Client: The target is an ArsR family DNA-binding transcriptional regulator from Acidobacteriaceae.

Target sequence: MPRSQQALSLTQVHLISRAIADETRFQILELIYRDGPMIVGSISGQLSVTAATTSHHVRELARADLISVTKDRQYRLLTGRHSTWRAYLSRLSNLAGDAPPSQDSLQIAVAEHTCISGLPC

Starting nanobody, numbered sequentially along the chain: QVQLVESGGGLVQAGGSLRLSCAASGFESPIIVMYWYRQAPGKEREWVAAILFRSGIKEYADSVKGRFTISRDNAKNTVYLQMNSLKPEDTAVYYCYVQSRGSYWGQGTQVTVSA

In silico complex, binder last:
């Protein structure tokens, strides 16, 4: 079991899949992963959603281990757990299997002949 | 009124070090988080490091882990960024960003790393 010995359990895969299925929750994930750690109030303002809605989505993302939550008095800093996301993608790639060499049958034919408009020959 | 004074930028050769400072003043509400961001020419601004000001818990972007260290001095309301093992790709304007009740950006300090 080479790279897969770090693979997520089926339960963890299930939690992540459920967590990212909601459109707003995915937008929250994108903000944190793209822009770095954020406090909850910043998310509510940027997405124009209520604090209660934001808190619910944050809880679901944290339950899936996609983010970590650090409490400092009444404030919560949300940090992306990029390793969880990479493990999830790895598990899905394993499920899909390796890409076959024959997917490149078009590429083999193209490599012998590449004189299409705008492409090198 | 709120002021963020950034300093410590400059020109340095690859492999060198710089220490950035951001002194915050005029805040009526407690500082919650202090951040460093950077923006290279023609690129989007990207997050570098963050520190929870009260607890001192630190977070880093993957590209700088092990090379950069964020710290703070609560008595001076100042955050620091120690940048070691600098690379040409670290060349950017570095911005202090402070989250309190509102949010505030510094004016930026240029860091240039020559090959």
């Amino acid at each position: 079991m080479p790279r897969s010995q770090q693979a997520l359990s089926l339960t963890q895969v299930h939690l992540i899949s459920r967590a990212i299925a909601d459109e707003t929750r995915f937008q929250i994930l994108e903000l944190i992963y793209r822009d770095g750690p954020m406090i909850v109030g910043s998310i509510s303002g940027q997405l124009s959603v209520t604090a209660a809605t934001t808190s619910h989505h944050v809880r679901e993302l944290a339950r899936a281990d996609l983010i970590s939550v650090t409490k400092d008095r009444q404030y919560r800093l949300l940090t992306g757990r990029h390793s969880t996301w990479r493990a999830y993608l790895s598990r899905l790639s394993n499920l899909a299997g390796d890409a076959p060499p024959s997917q490149d049958s078009l590429q083999i034919a193209v490599a012998e002949h590449t004189c299409i408009s705008g492409l090198p020959c | 009124q709120v002021q963020l004074v950034e300093s410590g930028g400059g020109l340095v050769q690859a492999g060198g070090s710089l220490r950035l400072s951001c002194a915050a003043s005029g805040f009526e509400s407690p500082i919650i988080v202090m951040y460093w961001y950077r923006q290279a020419p023609g690129k989007e601004r990207e997050w570098v490091a963050a520190i929870l000001f009260r607890s001192g818990i630190k977070e880093y972007a993957d590209s700088v882990k092990g090379r950069f260290t964020i710290s703070r001095d609560n008595a001076k309301n100042t955050v620091y960024l120690q940048m070691n093992s600098l690379k040409p790709e670290d060349t950017a304007v570095y911005y202090c960003y402070v989250q309190s009740r509102g949010s505030y950006w510094g004016q930026g300090t240029q860091v240039t790393v020559s090959a």

Consultant: All structures and effects on binding here are computed predictions, untested by experiment.

Client: What happens if the binder takes glutamate 59 to glutamine and glutamine 99 to tyrosine?

Consultant: Predicted affinity is higher, and this variant becomes the working design. In CDR3, Gln99 lay against the target's Ile39 and hydrogen-bonded to Ser42. Tyr99 packs against both and bonds to the Ser42 backbone, so it plausibly adds surface while keeping a polar link. In CDR2, residue 59 moves from the target's Thr79 to Pro37, and the binder's Val33 also reaches Ile39. Either substitution could be responsible.

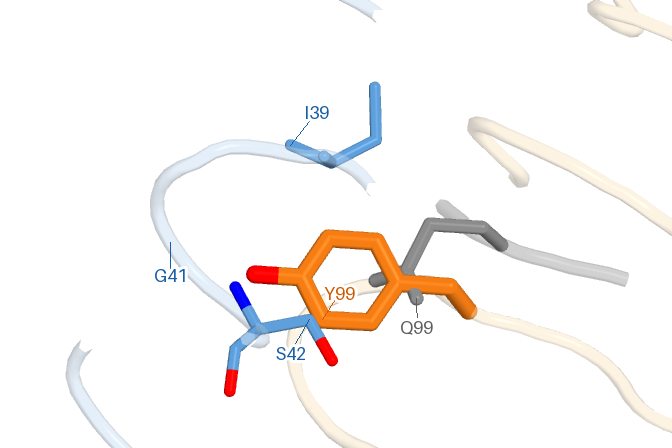
Glutamine 99 to tyrosine beside target Ile39, Gly41 and Ser42, with the old side chain gray, the new one orange and target residues blue. Only one of the repeated predictions is pictured each time, with dashes for its possible hydrogen bonds; the discussion ignores those that don't recur across predictions.

Client: And isoleucine 57 to leucine with tyrosine 99 to phenylalanine?

Consultant: The modelled interface deteriorates. Leu57 in CDR2 rests on the target's Thr70 just as isoleucine did. Phe99 still meets the target's Ile39 and Ser42 but lacks a hydroxyl, and the backbone hydrogen bond disappears. That is the visible loss, though the leucine may contribute.

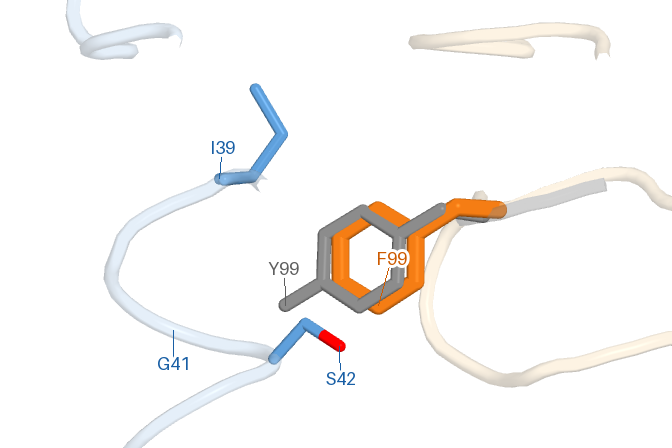
Tyrosine 99 to phenylalanine near target Ile39, Gly41 and Ser42.

Client: What about leucine 52 to phenylalanine and arginine 54 to aspartate, both in CDR2?

Consultant: Predicted affinity is lower. Asp54 replaces a like-charge encounter with the target's Arg73 by a salt bridge, and Phe52 adds the target's Ile39 to leucine's contacts with Asp72 and Leu77. Both look attractive, but the pose shifts and the binder's Val33 loses Ile39. The rigid ring may be hard to accommodate.

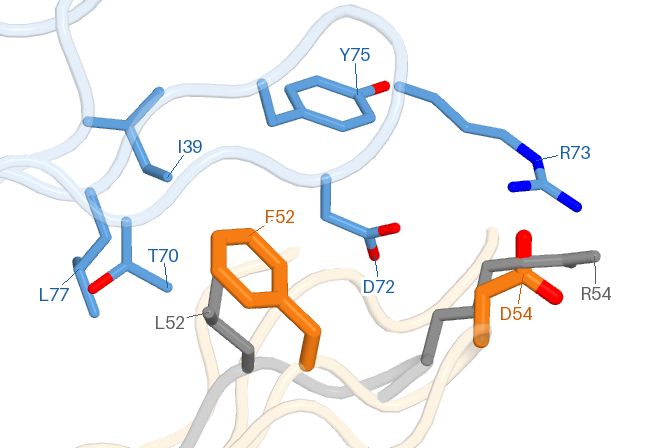
Leucine 52 to phenylalanine and arginine 54 to aspartate among target Ile39, Asp72, Arg73 and Leu77.

Client: Suppose we combine serine 55 to asparagine, tyrosine 97 to phenylalanine and tyrosine 99 to phenylalanine.

Consultant: Predicted affinity falls sharply. Ser55 in CDR2 hydrogen-bonds to the target's Asp72, whereas Asn55 only grazes Lys71 and Asp72. Phe99 keeps the target's Ile39 but loses Ser42 entirely. Residue 97 in CDR3 has no consistent contact either way, so the lost hydrogen bonds are the likeliest explanation.

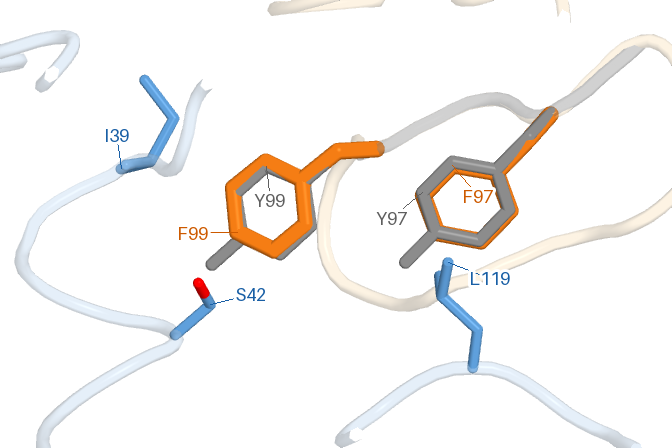
Tyrosines 97 and 99 to phenylalanine with target Ile39, Ser42 and Leu119, the old binder overlaid on the new pose.

Client: How does leucine 52 to glycine fare alongside tyrosine 97 to valine?

Consultant: The modelled interface deteriorates badly, with no reliable binding pose. Glycine removes the side chain that covered the target's Asp72 and Leu77 and may loosen CDR2. Valine might disturb the binder itself, but there are no dependable new contacts to settle the cause.

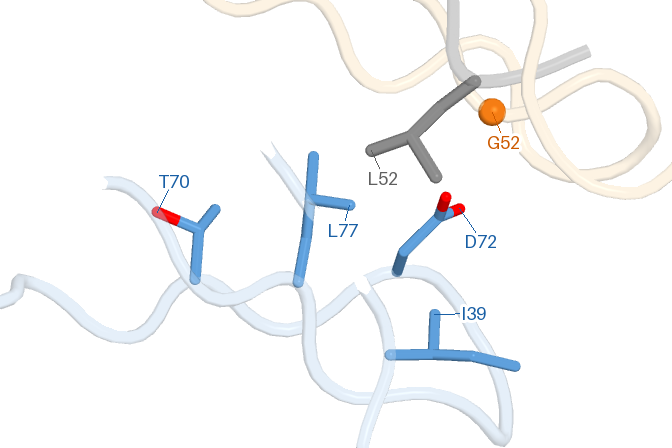
Leucine 52 to glycine near target Ile39, Thr70, Asp72 and Leu77.

Client: What follows from isoleucine 32 to threonine, serine 55 to valine and tyrosine 97 to alanine?

Consultant: Predicted affinity is much lower, and the binder cannot be placed with confidence. Ile32 in CDR1 sat against the target's Ile39 and Tyr75, a hydrophobic patch that the smaller, polar threonine probably suits less well. Val55 cannot make serine's bond to the target's Asp72, and Ala97 removes a large ring. Their shares cannot be separated.

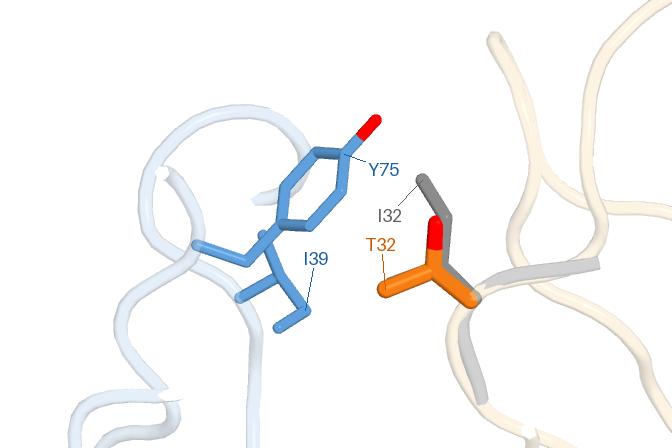
Isoleucine 32 to threonine by target Ile39 and Tyr75, the variant overlaid on the earlier pose.

Client: And serine 55 to valine paired with tyrosine 99 to phenylalanine?

Consultant: This lowers predicted affinity. Val55 hardly reaches the target's Asp72, and Phe99 holds only Ile39, so both hydroxyls lose their bonds. The pose shifts, bringing the binder's Leu52 onto the target's Thr70 and its Arg54 into a salt bridge with Asp72, apparently without making up the loss.

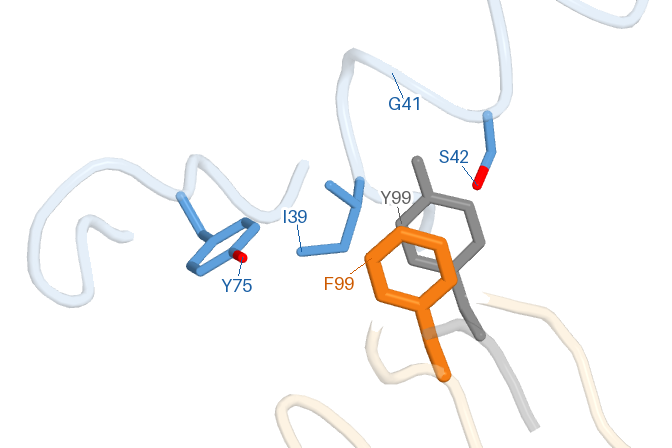
Tyrosine 99 to phenylalanine with target Ile39, Gly41, Ser42 and Tyr75.

Client: What do leucine 52 to tyrosine and serine 55 to histidine do?

Consultant: The modelled interface deteriorates severely, and no trustworthy pose emerges. Both original binder residues contacted the target's Asp72, leucine by packing and serine by a hydrogen bond. Rings at both positions may crowd that spot, though this is inferred from size alone.

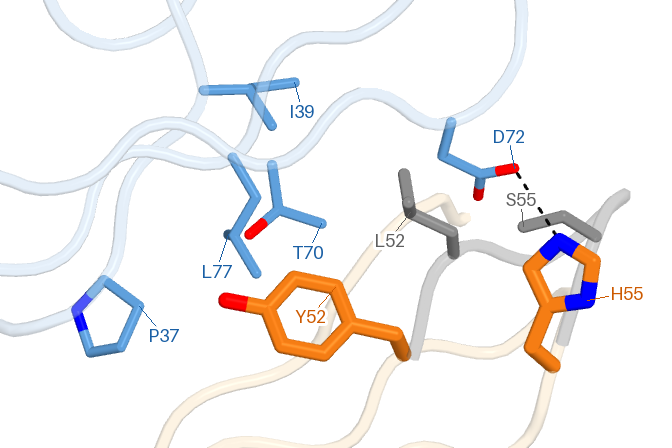
Leucine 52 to tyrosine and serine 55 to histidine near target Ile39, Thr70, Asp72 and Leu77.

Client: How about valine 33 to methionine, arginine 54 to glutamate and isoleucine 57 to arginine?

Consultant: The modelled interface improves, making this the working design. Glu54 packs against the target's Arg73 and forms a salt bridge where arginine faced its own charge. Arg57 leaves the target's Thr70 to pair with Asp72, so CDR2 now complements both neighbouring charges. In CDR1, the longer Met33 trades the target's Ile39 for Met38 and Leu77. Any of the three may contribute.

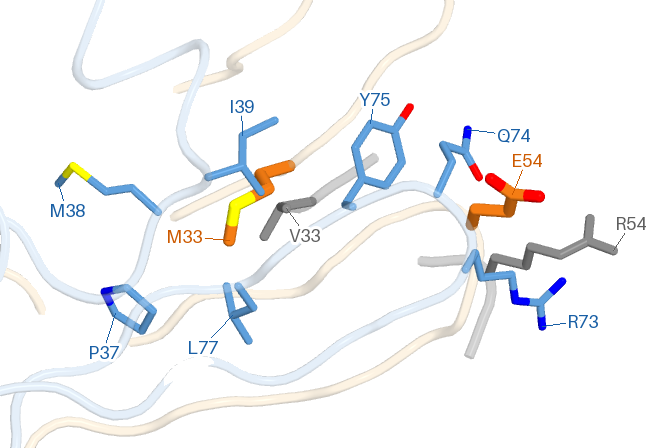
Valine 33 to methionine and arginine 54 to glutamate with target Met38, Ile39, Arg73 and Leu77.

Client: From there, what about tyrosine 35 to phenylalanine and serine 55 to glycine?

Consultant: Predicted affinity drops steeply. Tyr35 in CDR1 hydrogen-bonded to the backbone of the target's Pro37, while Phe35 merely rests on that residue. Gly55 gives up the bond to the target's Asp72. The binder's Glu54 also loses its salt bridge, and its Ile32 and Met33 lose the target's Ile39 and Met38, respectively. The hydroxyls may help position their neighbours.

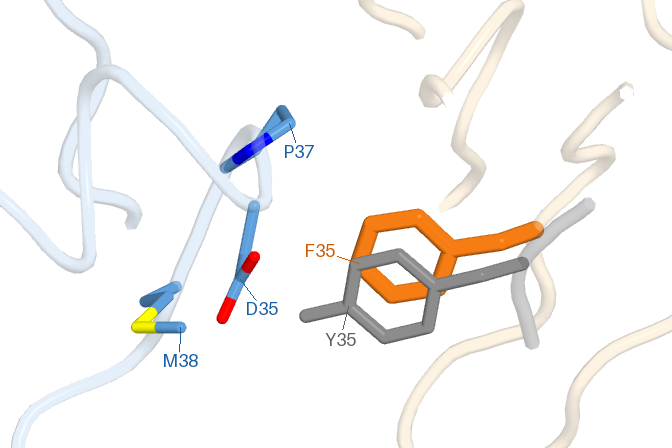
Tyrosine 35 to phenylalanine beside target Asp35, Pro37 and Met38.

Client: And glutamate 54 to aspartate with arginine 57 to tyrosine?

Consultant: The result is lower predicted affinity. The shorter Asp54 keeps the salt bridge to the target's Arg73 but not the packing. Tyr57 lies on the target's Thr70 and Leu77 instead of pairing with Asp72, and the binder's Met33 slips off Met38. Matching the charge at position 54 may be only part of what glutamate offers.

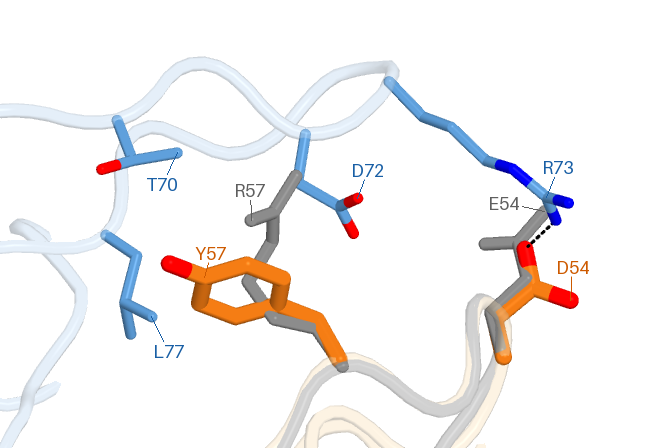
Arginine 57 to tyrosine and glutamate 54 to aspartate with target Thr70, Asp72, Arg73 and Leu77, the old binder overlaid on the new pose.

Client: What comes of leucine 52 to methionine, glutamate 54 to proline and serine 55 to leucine?

Consultant: The modelled interface deteriorates greatly. Met52 extends leucine's contacts to the target's Ile39 and Tyr75. However, Pro54 and Leu55 offer only packing where there was a salt bridge to the target's Arg73 and a hydrogen bond to Asp72. Nonpolar groups probably suit those charges poorly, and proline may also constrain the loop.

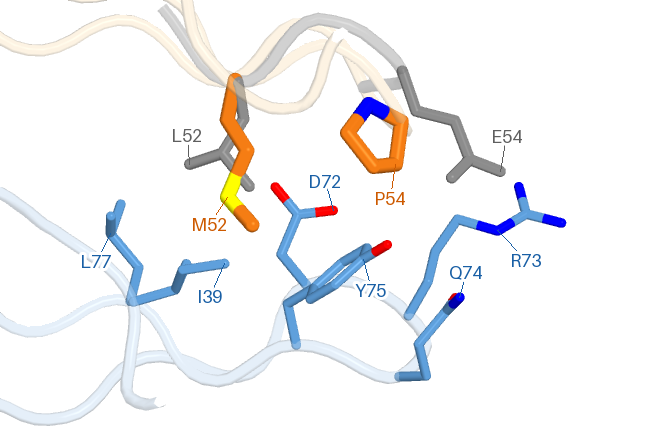
Leucine 52 to methionine and glutamate 54 to proline among target Ile39, Asp72, Arg73, Tyr75 and Leu77.

Client: What if we take arginine 57 to lysine and tyrosine 99 to leucine?

Consultant: Predicted affinity goes down. Despite keeping the positive charge, Lys57 settles on the target's Leu77 and makes no salt bridge with Asp72. Leu99 retains the target's Ile39 but loses tyrosine's packing on Ser42 and its backbone bonds, which in the working design involve both Gly41 and Ser42. Either loss could matter.

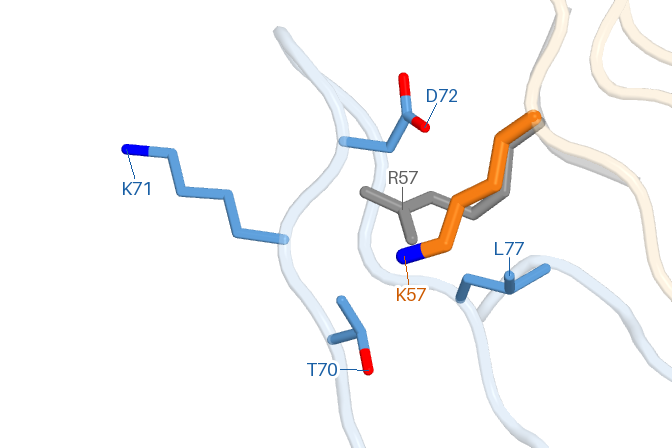
Arginine 57 to lysine near target Thr70, Lys71, Asp72 and Leu77.

Client: And tyrosine 35 to proline together with leucine 52 to phenylalanine?

Consultant: Predicted affinity is far lower, and the pose becomes uncertain. Proline cannot supply tyrosine's bond to the target's Pro37 backbone and may distort the binder's strand. Phe52 puts a ring where leucine met the target's Asp72 and Leu77, as in an earlier unfavourable variant. Without a dependable structure, both explanations are tentative.

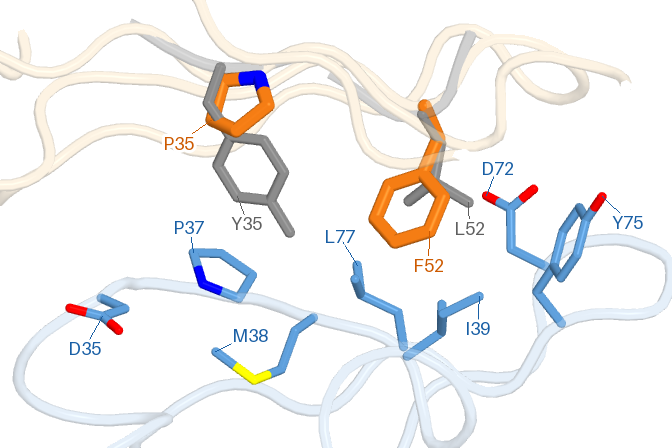
Leucine 52 to phenylalanine and tyrosine 35 to proline with target Pro37, Asp72 and Leu77, the variant overlaid on the earlier pose.

Client: How does leucine 52 to methionine do with tyrosine 97 to arginine?

Consultant: Predicted affinity rises, and both substitutions enter the working design. Met52 keeps the target's Asp72 and Leu77 and adds Ile39 and Tyr75, its flexible chain plausibly fitting where rings struggle. It made the same contacts alongside Pro54 and Leu55, which points to those partners as the problem there. Arg97 only brushes the target's Asp35, Ser42 and Gln46, where tyrosine had no lasting contact. It could still help, since neither substitution appears alone.

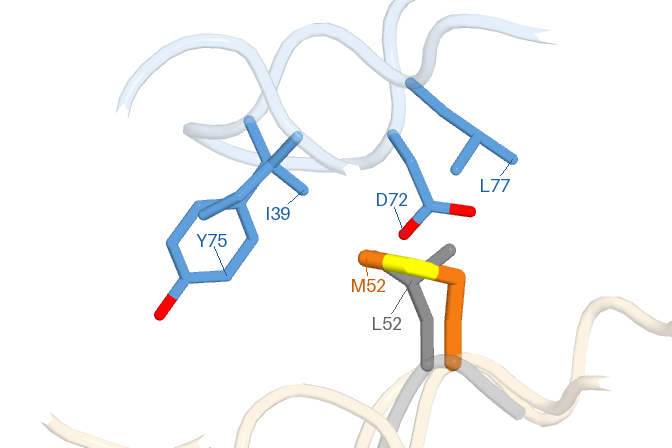
Leucine 52 to methionine among target Ile39, Asp72, Tyr75 and Leu77.

Client: What about serine 55 to glutamate, arginine 97 to lysine and tyrosine 99 to leucine?

Consultant: The modelled interface deteriorates. Glu55 packs on the target's Asp72 and Arg73, but replaces a hydrogen bond with a negative charge close to Asp72, which probably repels it. Lys97 loses arginine's faint contacts, and Leu99 again keeps the target's Ile39 without Ser42.

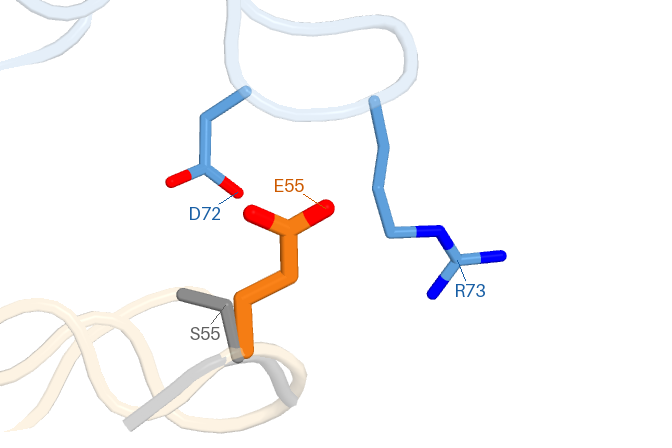
Serine 55 to glutamate beside target Asp72 and Arg73, the old binder overlaid on the new pose.

Client: And methionine 52 to lysine with glutamate 54 to leucine?

Consultant: There is a large fall in predicted affinity. Lys52 stays by the target's Asp72 and Tyr75 but leaves the hydrophobic Ile39 and Leu77, which likely suit a charged tip poorly. Leu54 scarcely meets the target's Arg73, and the salt bridge is gone. A new hydrogen bond from the binder's Gln59 to the target's Thr79 does not appear to compensate.

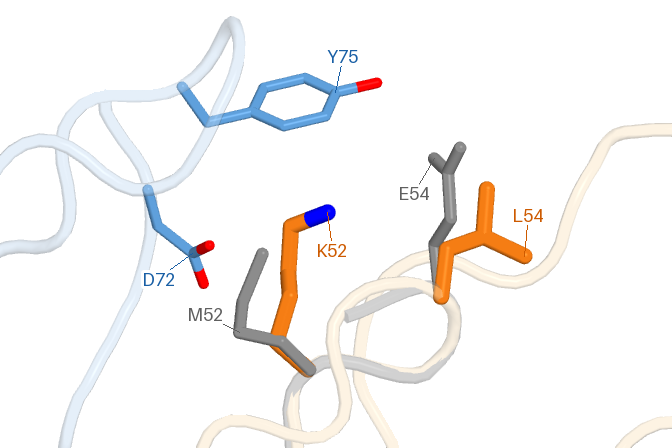
Methionine 52 to lysine and glutamate 54 to leucine with target Asp72 and Tyr75, the old binder overlaid on the new pose.

Client: What happens with arginine 57 to leucine and serine 100 to alanine?

Consultant: Predicted affinity is essentially unchanged, so the working design stays. Leu57 exchanges the salt bridge with the target's Asp72 for packing on Asp72 and Leu77, suggesting that the bridge is replaceable. Residue 100 in CDR3 has no persistent target contact as either serine or alanine.

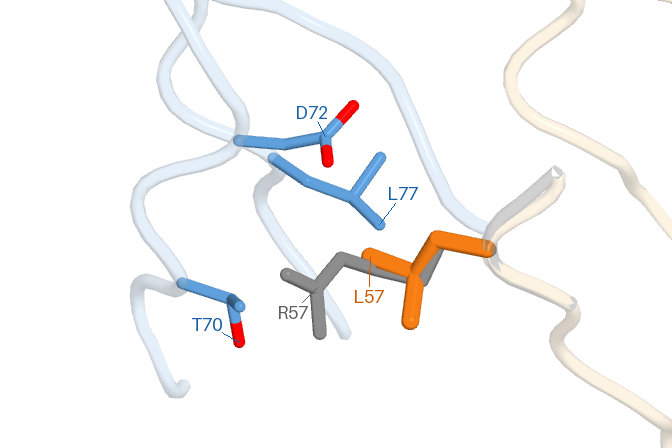
Arginine 57 to leucine near target Thr70, Asp72 and Leu77, the old binder overlaid on the new pose.

Client: Which design is best overall?

Consultant: The one carrying Met33, Met52, Glu54, Arg57, Gln59, Arg97 and Tyr99. Its predicted affinity is much higher than the starting nanobody's, and its interface is modelled with confidence.

Final sequence: QVQLVESGGGLVQAGGSLRLSCAASGFESPIIMMYWYRQAPGKEREWVAAIMFESGRKQYADSVKGRFTISRDNAKNTVYLQMNSLKPEDTAVYYCRVYSRGSYWGQGTQVTVSA

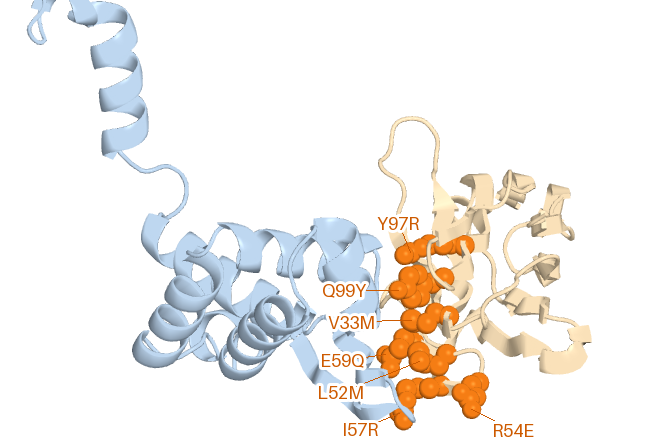
The final complex, with the target pale blue, the binder pale orange and side chains that differ from the start as orange spheres.

Client: So what does this target want from a binder?

Consultant: The predictions favor hydrophobic cover for the target's Pro37, Met38, Ile39, Tyr75 and Leu77, supplied by the binder's Ile32 and flexible methionines at 33 and 52. At the target's Asp72 and Arg73, they favor a small hydrogen-bonding serine at binder position 55 and glutamate at 54, while 57 accepts arginine or leucine.

They also favor the binder's Tyr35 bonding to the target's Pro37 backbone, and its Tyr99 covering Ile39 and Ser42, although Tyr99's hydrogen bond is absent from the final model. The binder's Gln59 rests on the target's Pro37 and Thr79. The unchanged framework contributes too: Tyr37 bonds to the target's Asp35 backbone, Trp47 lies across Asp35 to Pro37, and Asp62 pairs with Arg86.

In the binder, the predictions argue against rings, glycine or lysine at 52, nonpolar residues at 54, and replacing Tyr35, Ser55 or Tyr99. Every variant combines substitutions, so these preferences for individual positions remain inferences.